# Redesigning a minibinder for a LigA-related protein

The target is a DNA ligase LigA-related protein from Paenibacillus, possibly a single domain of it.

Target sequence: MTSRNDDFLTVATIMQRRRQFLVHSFLYYVLDESFISDGQFNDWCRELIQLQADHPDLCADLPYHELTKNLNTDFSAEAMGIGKSDYPLPIVSAALFTLHQHKKSKTAFKNFAEKYGYGLES

Starting binder: SEDAIEFLDILLDELKELLDSGFDDKAIEKAYELVKKVKKKVEKNPGFKKLVAKVLKKFKGMDPDELLENIFDIVETLDAVYRFFLAKEEEDQ

Predicted structure:
Amino acid sequence: MTSRNDDFLTVATIMQRRRQFLVHSFLYYVLDESFISDGQFNDWCRELIQLQADHPDLCADLPYHELTKNLNTDFSAEAMGIGKSDYPLPIVSAALFTLHQHKKSKTAFKNFAEKYGYGLES
Amino acid sequence: SEDAIEFLDILLDELKELLDSGFDDKAIEKAYELVKKVKKKVEKNPGFKKLVAKVLKKFKGMDPDELLENIFDIVETLDAVYRFFLAKEEEDQ
């Protein structure tokens, strides 16, 4: 029997792995950028698959459920039919911000995002 | 514990610094307001404080550059935990 405290930690991990999948899939497939190893990405995806299989009741009500529920061992958002316009704005913003920091860009973030075709306001 | 509040204050400081540097105000403002809500709940609810402290352990040991690079990961994780906690409080009433 899972305690309520264990459920909170599980929720936190599911959300972290869902975001990692979506953020790094966006970077890879939409921006043609990659700065984590394929091994790290695949490990995060394997963990997410297992967490969602083990906790279907927790997963159904969490953000990004529809985008992540069919993740399989291909680890491919593109194969799942997730296209450029399907990525939620919070994921897009986080991905662009993370890329900006990783590149140590001196361009203001708004101008950096606009180079990739994104206006991040409203 | 005190570690949770201290970490949340560090997050608030980082988010305010981003606002001052000209990053996207709406996304940063939403993150800032969320961390403020989480902090207020932590201050009022010892059970929630302990849960947040456990969640924040996932990010302990980050240097300032790592923290900044991961700040939205941290904020959105806190958002999910906060929303889950509120939902469970409502069920218990």

All structures and outcomes here are computed rather than measured, and real binding may differ.

## Trial 1: F84I

Q: The binder's F84, in helix 4, packs against target D7, F8, V11 and L58. What happens when it becomes isoleucine?

A: Predicted binding is weaker, so the starting design remains the incumbent, the best so far. I84 keeps target F8 and V11 but loses D7 and L58, probably because it is too short to span a patch that the ring covers.

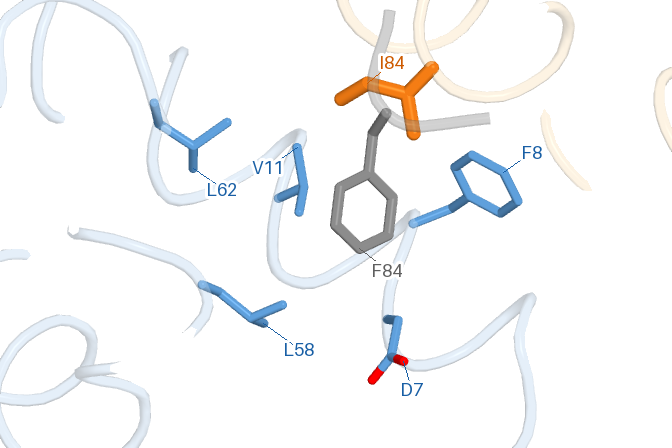
F84I beside target D7, F8, V11 and L58, with the old side chain gray, the new one orange and target residues blue. In every panel, a dashed line is a polar contact in that particular model; the text counts only contacts that most of the models share.

## Trial 2: V55I + L68N + E69S + F85L

Q: Binder V55, in helix 3, touches target A12. In helix 4, L68 grazes target F97 and Q101, E69 meets Q101, and F85 rests on F8. How does changing them all turn out?

A: Predicted affinity falls sharply, and the incumbent stays. The binder cannot be placed reliably. Losing hydrophobic surface at both ends of helix 4 may contribute, but no single mutation can be blamed.

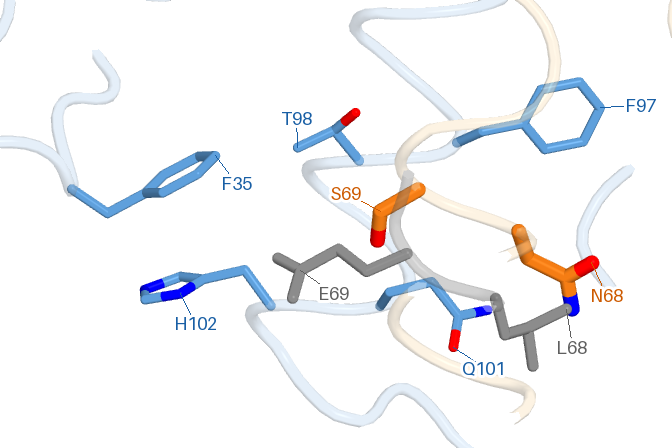
E69S and L68N near target F97, T98, Q101 and H102.

## Trial 3: D73Y

Q: D73, in the binder's helix 4, hydrogen-bonds to target Q16 and forms a salt bridge with target R19. What does tyrosine do here?

A: It is predicted to weaken binding and is dropped. No dependable pose emerges, so the reason is uncertain, but a bulky neutral ring cannot offer arginine the opposite charge that aspartate does.

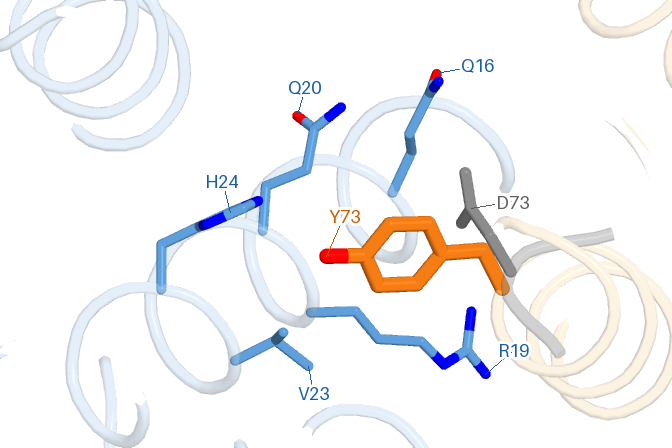
D73Y with target Q16, R19 and Q20.

## Trial 4: L51V

Q: Binder L51, in helix 3, lies against target N5 and F8. What comes of shortening it to valine?

A: Predicted affinity rises, and this design becomes the incumbent. V51 keeps target F8 and gives up N5. The smaller side chain might let the helices settle more comfortably, though the contacts alone do not explain the gain.

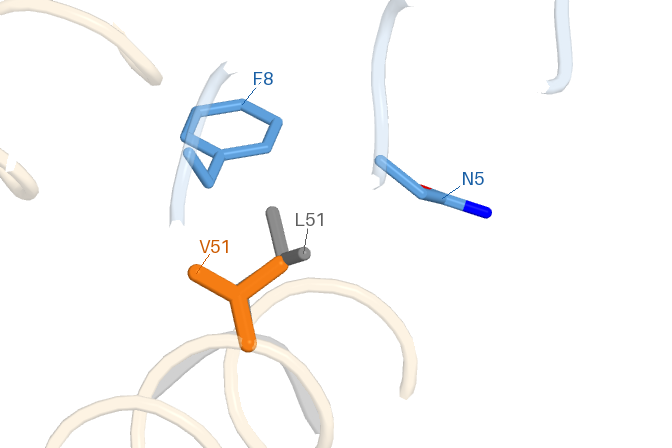
L51V next to target N5 and F8.

## Trial 5: K26N + F72K + A80R

Q: Binder K26, in helix 2, forms a salt bridge with target E121 and hydrogen-bonds to the backbone of S122. In helix 4, F72 covers target A94 and F97, and A80 touches M15. How do these mutations fare together?

A: Predicted binding is much weaker, and the set is discarded. The complex has no trustworthy arrangement. Removing a salt bridge and putting positive charges against nonpolar surfaces could each be costly.

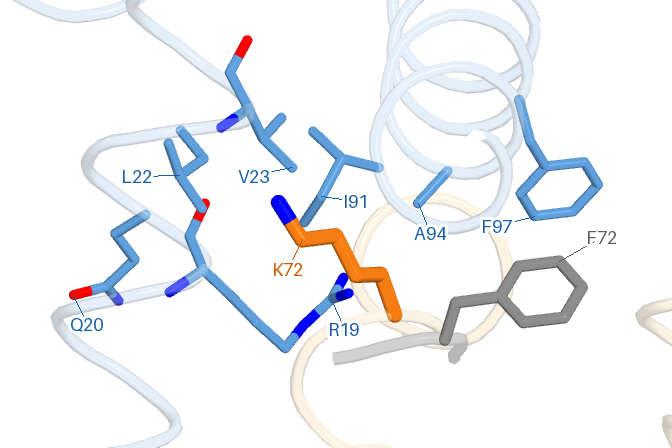
F72K near target R19, A94 and F97, with the variant laid onto the earlier design's pose.

## Trial 6: F59M

Q: F59, in the binder's helix 3, only brushes target Q16. Does methionine make a difference?

A: Predicted affinity is essentially unchanged, and F59 stays. M59 touches target Q16 just as lightly. Binder K58 loses its hydrogen bonds to target T13 and Q16, and binder F23 leaves target F97, suggesting that these contacts are dispensable.

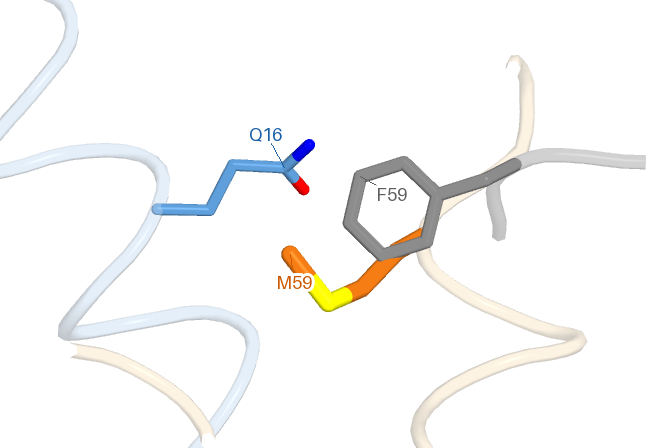
F59M beside target Q16.

## Trial 7: F23M + A80W + F84Y

Q: The binder's loop residue F23 sits on target F97 and F109. In helix 4, A80 meets target M15, and F84 covers D7, F8, V11 and L58. What follows from this combination?

A: It is predicted to weaken binding, so the incumbent holds. M23 trades target F97 for H100, W80 adds target P63, and Y84 keeps the same neighbours. Tryptophan may be too bulky or the loop's ring may be missed; the trial cannot separate these possibilities.

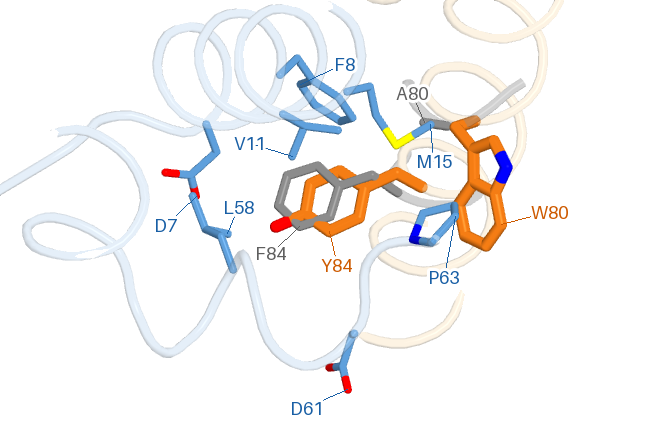
F84Y and A80W with target D7, F8, V11, M15, L58 and P63.

## Trial 8: R83V + F85I + D92W

Q: In the binder's helix 4, R83 has no lasting target contact, F85 leans on target F8, and D92 forms a salt bridge with target R4. What happens when all are replaced?

A: Predicted affinity drops steeply, and none is kept. V83 makes no steady contact, I85 still meets target F8, and W92 lies against R4 and F8 without the salt bridge. That lost charge pair, the smaller side chain at 85, or the lower helix preference of valine and isoleucine could be responsible.

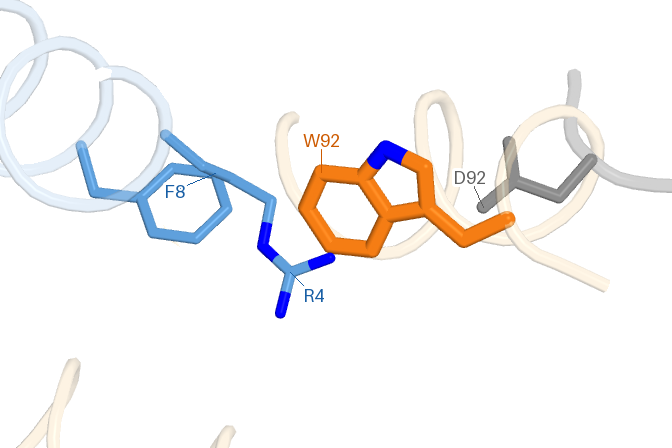
D92W alongside target R4 and F8.

## Trial 9: K36Q + E69M + A80T + R83K

Q: Binder K36 (helix 2) and R83 (helix 4) have no steady target partners. Also in helix 4, A80 touches target M15, while E69 now packs against target T98, Q101 and H102, with a backbone hydrogen bond to T98 and another bond to H102. What does this set do?

A: Predicted binding hardly moves, and the incumbent remains. M69 loses the bond to target H102 but reaches F35 and keeps the backbone bond, which needs no particular side chain. T80 still meets target M15, while Q36 and K83 stay clear. These positions appear tolerant, although effects could cancel.

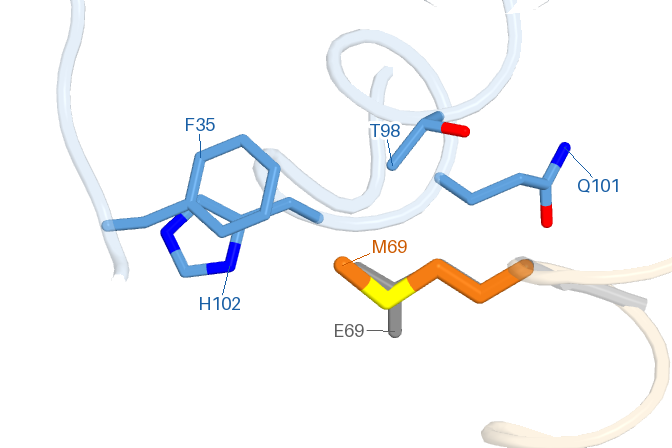
E69M among target F35, T98, Q101 and H102.

## Trial 10: F23L + K58L + E91L

Q: Binder F23, in the loop, contacts target F97 and F109. K58, in helix 3, lies along target L9, A12 and T13 and hydrogen-bonds to T13 and Q16. E91, in helix 4, has no regular partner. How does leucine do at each?

A: Predicted affinity stays about level, and the mutations are not adopted. L23 keeps only target F109, L58 keeps target L9 and A12, and L91 stays unengaged. Binder D92 also loses its salt bridge to target R4. Neither that bridge nor K58's hydrogen bonds seem essential.

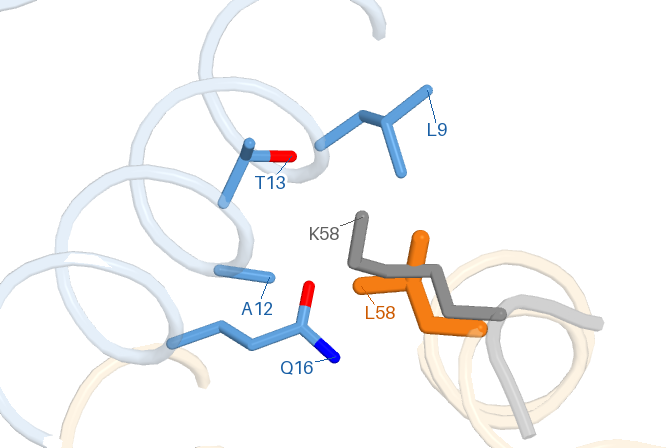
K58L with target L9, A12, T13 and Q16.

## Trial 11: F72E

Q: F72, in the binder's helix 4, rests on target A94 and F97. What is the effect of glutamate?

A: Predicted binding weakens, and F72 is retained. E72 touches the same residues, while binder E69 loses its backbone bond to target T98. A carboxylate probably pays to shed water against this nonpolar patch and gets little back, so keeping a contact need not mean keeping its value.

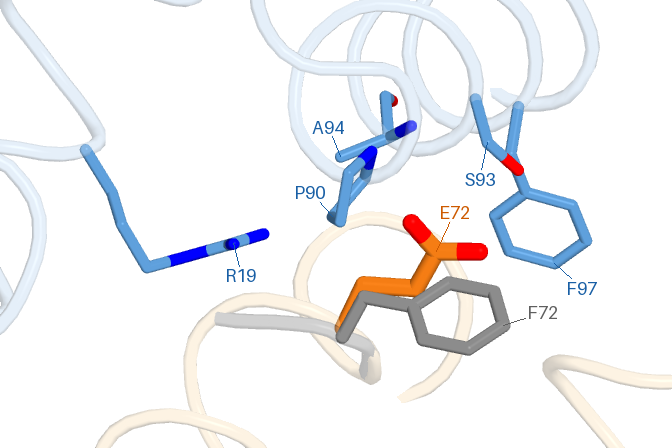
F72E near target R19, A94 and F97.

## Trial 12: E76N

Q: Binder E76, in helix 4, lies against target R19, forms a salt bridge with it and hydrogen-bonds to target Y64. How does asparagine compare?

A: The mutation is predicted to weaken binding and is left behind. N76 still touches target R19 but makes neither polar interaction. It probably lacks both the charge for R19 and the reach for Y64.

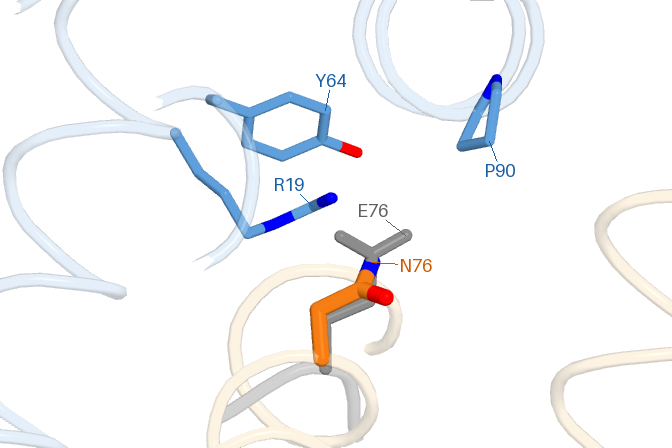
E76N with target R19, Y64 and P90.

## Trial 13: G47E + L68V + F84Y

Q: Binder G47, in helix 3, has no steady target contact. In helix 4, L68 packs against target F97 and Q101, and F84 against D7, F8, V11 and L58. Where does this combination lead?

A: Predicted binding is stronger, and all three mutations enter the incumbent. E47 grazes target R4, while V68 and Y84 keep their predecessors' partners. Replacing glycine may steady the helix and put a helpful charge near R4, but credit cannot be assigned. F84Y was also part of the losing trial 7, so a group's outcome says little about each member.

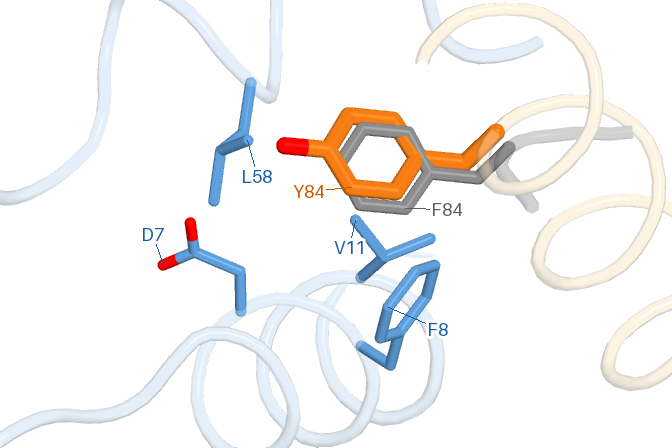
F84Y against target D7, F8, V11 and L58.

## Trial 14: D24G + V51A + E76K + D92S

Q: The binder's loop residue D24 skims target L120, and V51 in helix 3 touches target F8. In helix 4, E76 pairs with target R19 and Y64, and D92 with target R4. What results from replacing them together?

A: Predicted affinity falls a long way, leaving the incumbent in place. G24 and S92 have no stable partners, and A51 still meets target F8. K76 loses both polar interactions and sets a positive charge beside target R19. Trial 12 makes this reversal a likely contributor, though it is not isolated.

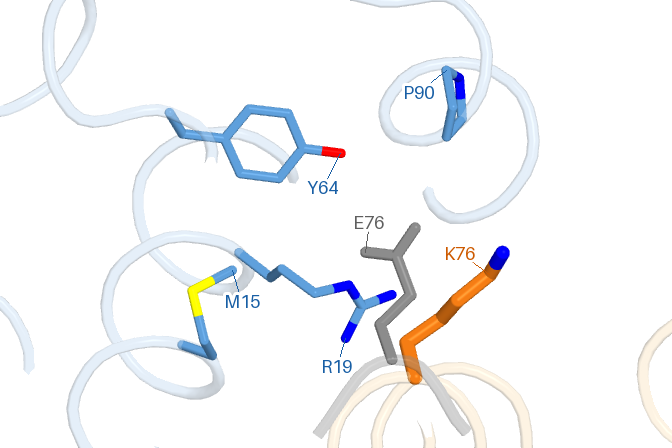
E76K near target M15, R19 and Y64.

## Trial 15: T77I

Q: T77, in the binder's helix 4, touches target A12. What does isoleucine change?

A: It is predicted to strengthen binding and joins the incumbent. I77 reaches target M15 and Q16 as well as A12. Swapping a hydroxyl for more hydrocarbon probably fills this largely nonpolar spot better, even though binder D73 loses its hydrogen bond to target Q16.

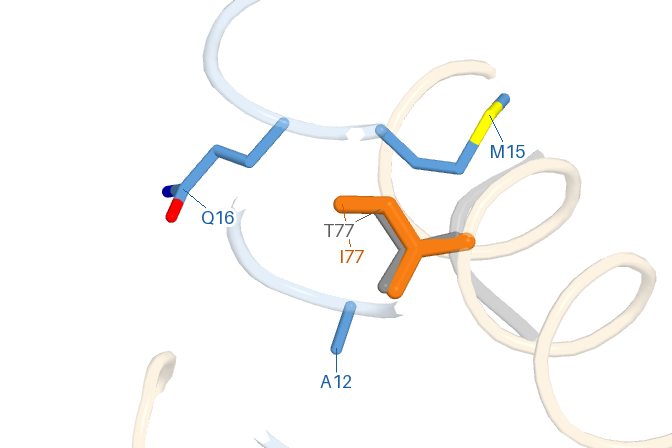
T77I with target A12, M15 and Q16.

## Trial 16: E69K

Q: Binder E69, in helix 4, contacts target T98, Q101 and H102, with a backbone hydrogen bond to T98 and another bond to H102. What does reversing its charge do?

A: Predicted binding is about the same, so the incumbent keeps E69. K69 preserves the packing and backbone bond but loses the bond to target H102. Together with methionine in trial 9, this suggests that charge matters little here.

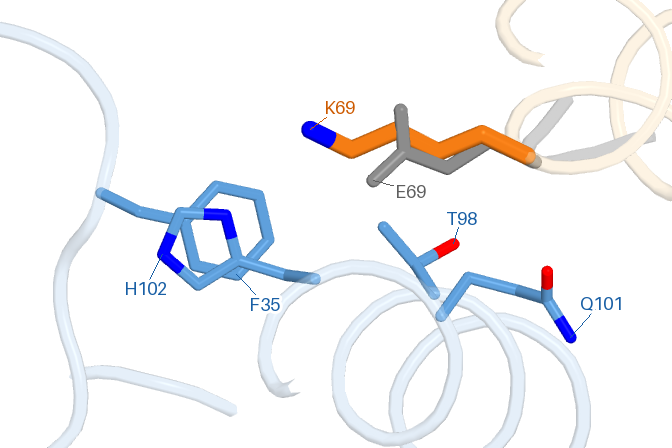
E69K beside target F35, T98, Q101 and H102.

## Trial 17: D24L + D25P + E69K + N70Y

Q: The binder's loop residue D24 lightly touches target F109. D25 (helix 2) and N70 (helix 4) lack steady partners, while E69 (helix 4) meets target T98, Q101 and H102. How does this group fare?

A: Predicted affinity rises, and the whole group is carried forward. L24 packs against target F97 and F109, P25 against S122, and Y70 against T98. K69 adds target F35 and hydrogen-bonds to H102. Since E69K alone changed little, the gain probably involves the others, perhaps through better cover of the target's aromatic rings.

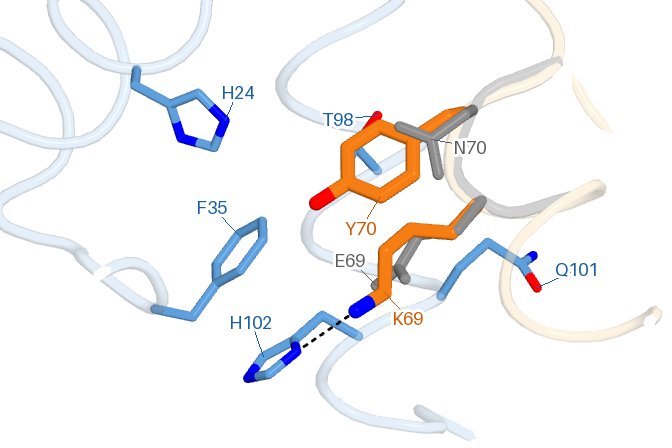
E69K and N70Y near target F35, T98, Q101 and H102.

## Trial 18: A80T

Q: Binder A80, in helix 4, rests against target M15. What does threonine do on its own?

A: Predicted affinity shows no clear change, and A80 stays. T80 keeps target M15, and binder E76 gains packing with target M15 and Y64. As in trial 9, there seems to be room for a slightly larger residue but little reward.

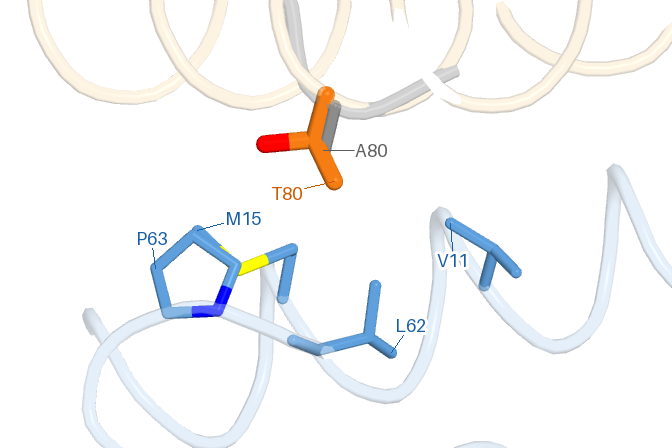
A80T with target V11, M15, L62 and P63.

## Trial 19: K58V

Q: K58, in the binder's helix 3, packs against target L9 and hydrogen-bonds to target T13 and Q16. What happens with valine?

A: Predicted binding is far weaker, and the incumbent stands. The pose shifts: V58 meets target W44, and binder L18 leaves target F97. Leucine was tolerated in trial 10 without those hydrogen bonds, so valine's short, branched shape is the likelier problem.

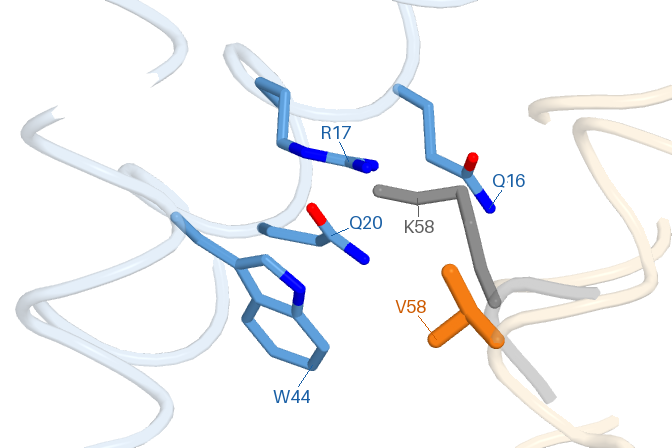
K58V near target Q16, R17, Q20 and W44, with the old binder laid onto the new pose.

## The final design

The best design comes from trial 17 and carries D24L + D25P + G47E + L51V + L68V + E69K + N70Y + T77I + F84Y. Its interface is confidently modelled, and its predicted binding is far stronger than the starting design's.

Final binder: SEDAIEFLDILLDELKELLDSGFLPKAIEKAYELVKKVKKKVEKNPEFKKVVAKVLKKFKGMDPDELVKYIFDIVEILDAVYRYFLAKEEEDQ

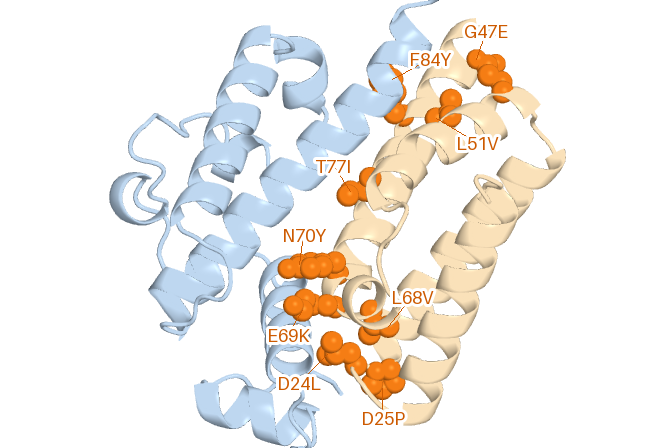
The final complex, with the target pale blue, the binder pale orange and side chains that differ from the start as orange spheres.

## What this target wants

The predictions favor a binder whose helix 4 joins two hydrophobic patches. On the target's F8, V11, A12 and M15 patch, they favor an aromatic ring at binder 84, isoleucine at 77 and valine at 51, supported by V55, V81, F85 and a small residue at 80. In the final model, binder Y84 also hydrogen-bonds to target D7. On the target's A94, F97 and F109 patch, they favor F72, accompanied by the binder's nonpolar L18, F23, L24 and V68.

Between the patches, they favor acidic side chains at binder 73 and 76, facing target R19. Binder 58 appears to need enough length to reach target L9, while 69 accepts glutamate, methionine or lysine.

The changes to avoid, by these predictions, are putting a charge at binder 72, removing either acid beside target R19, and shortening 84 to isoleucine or 58 to valine.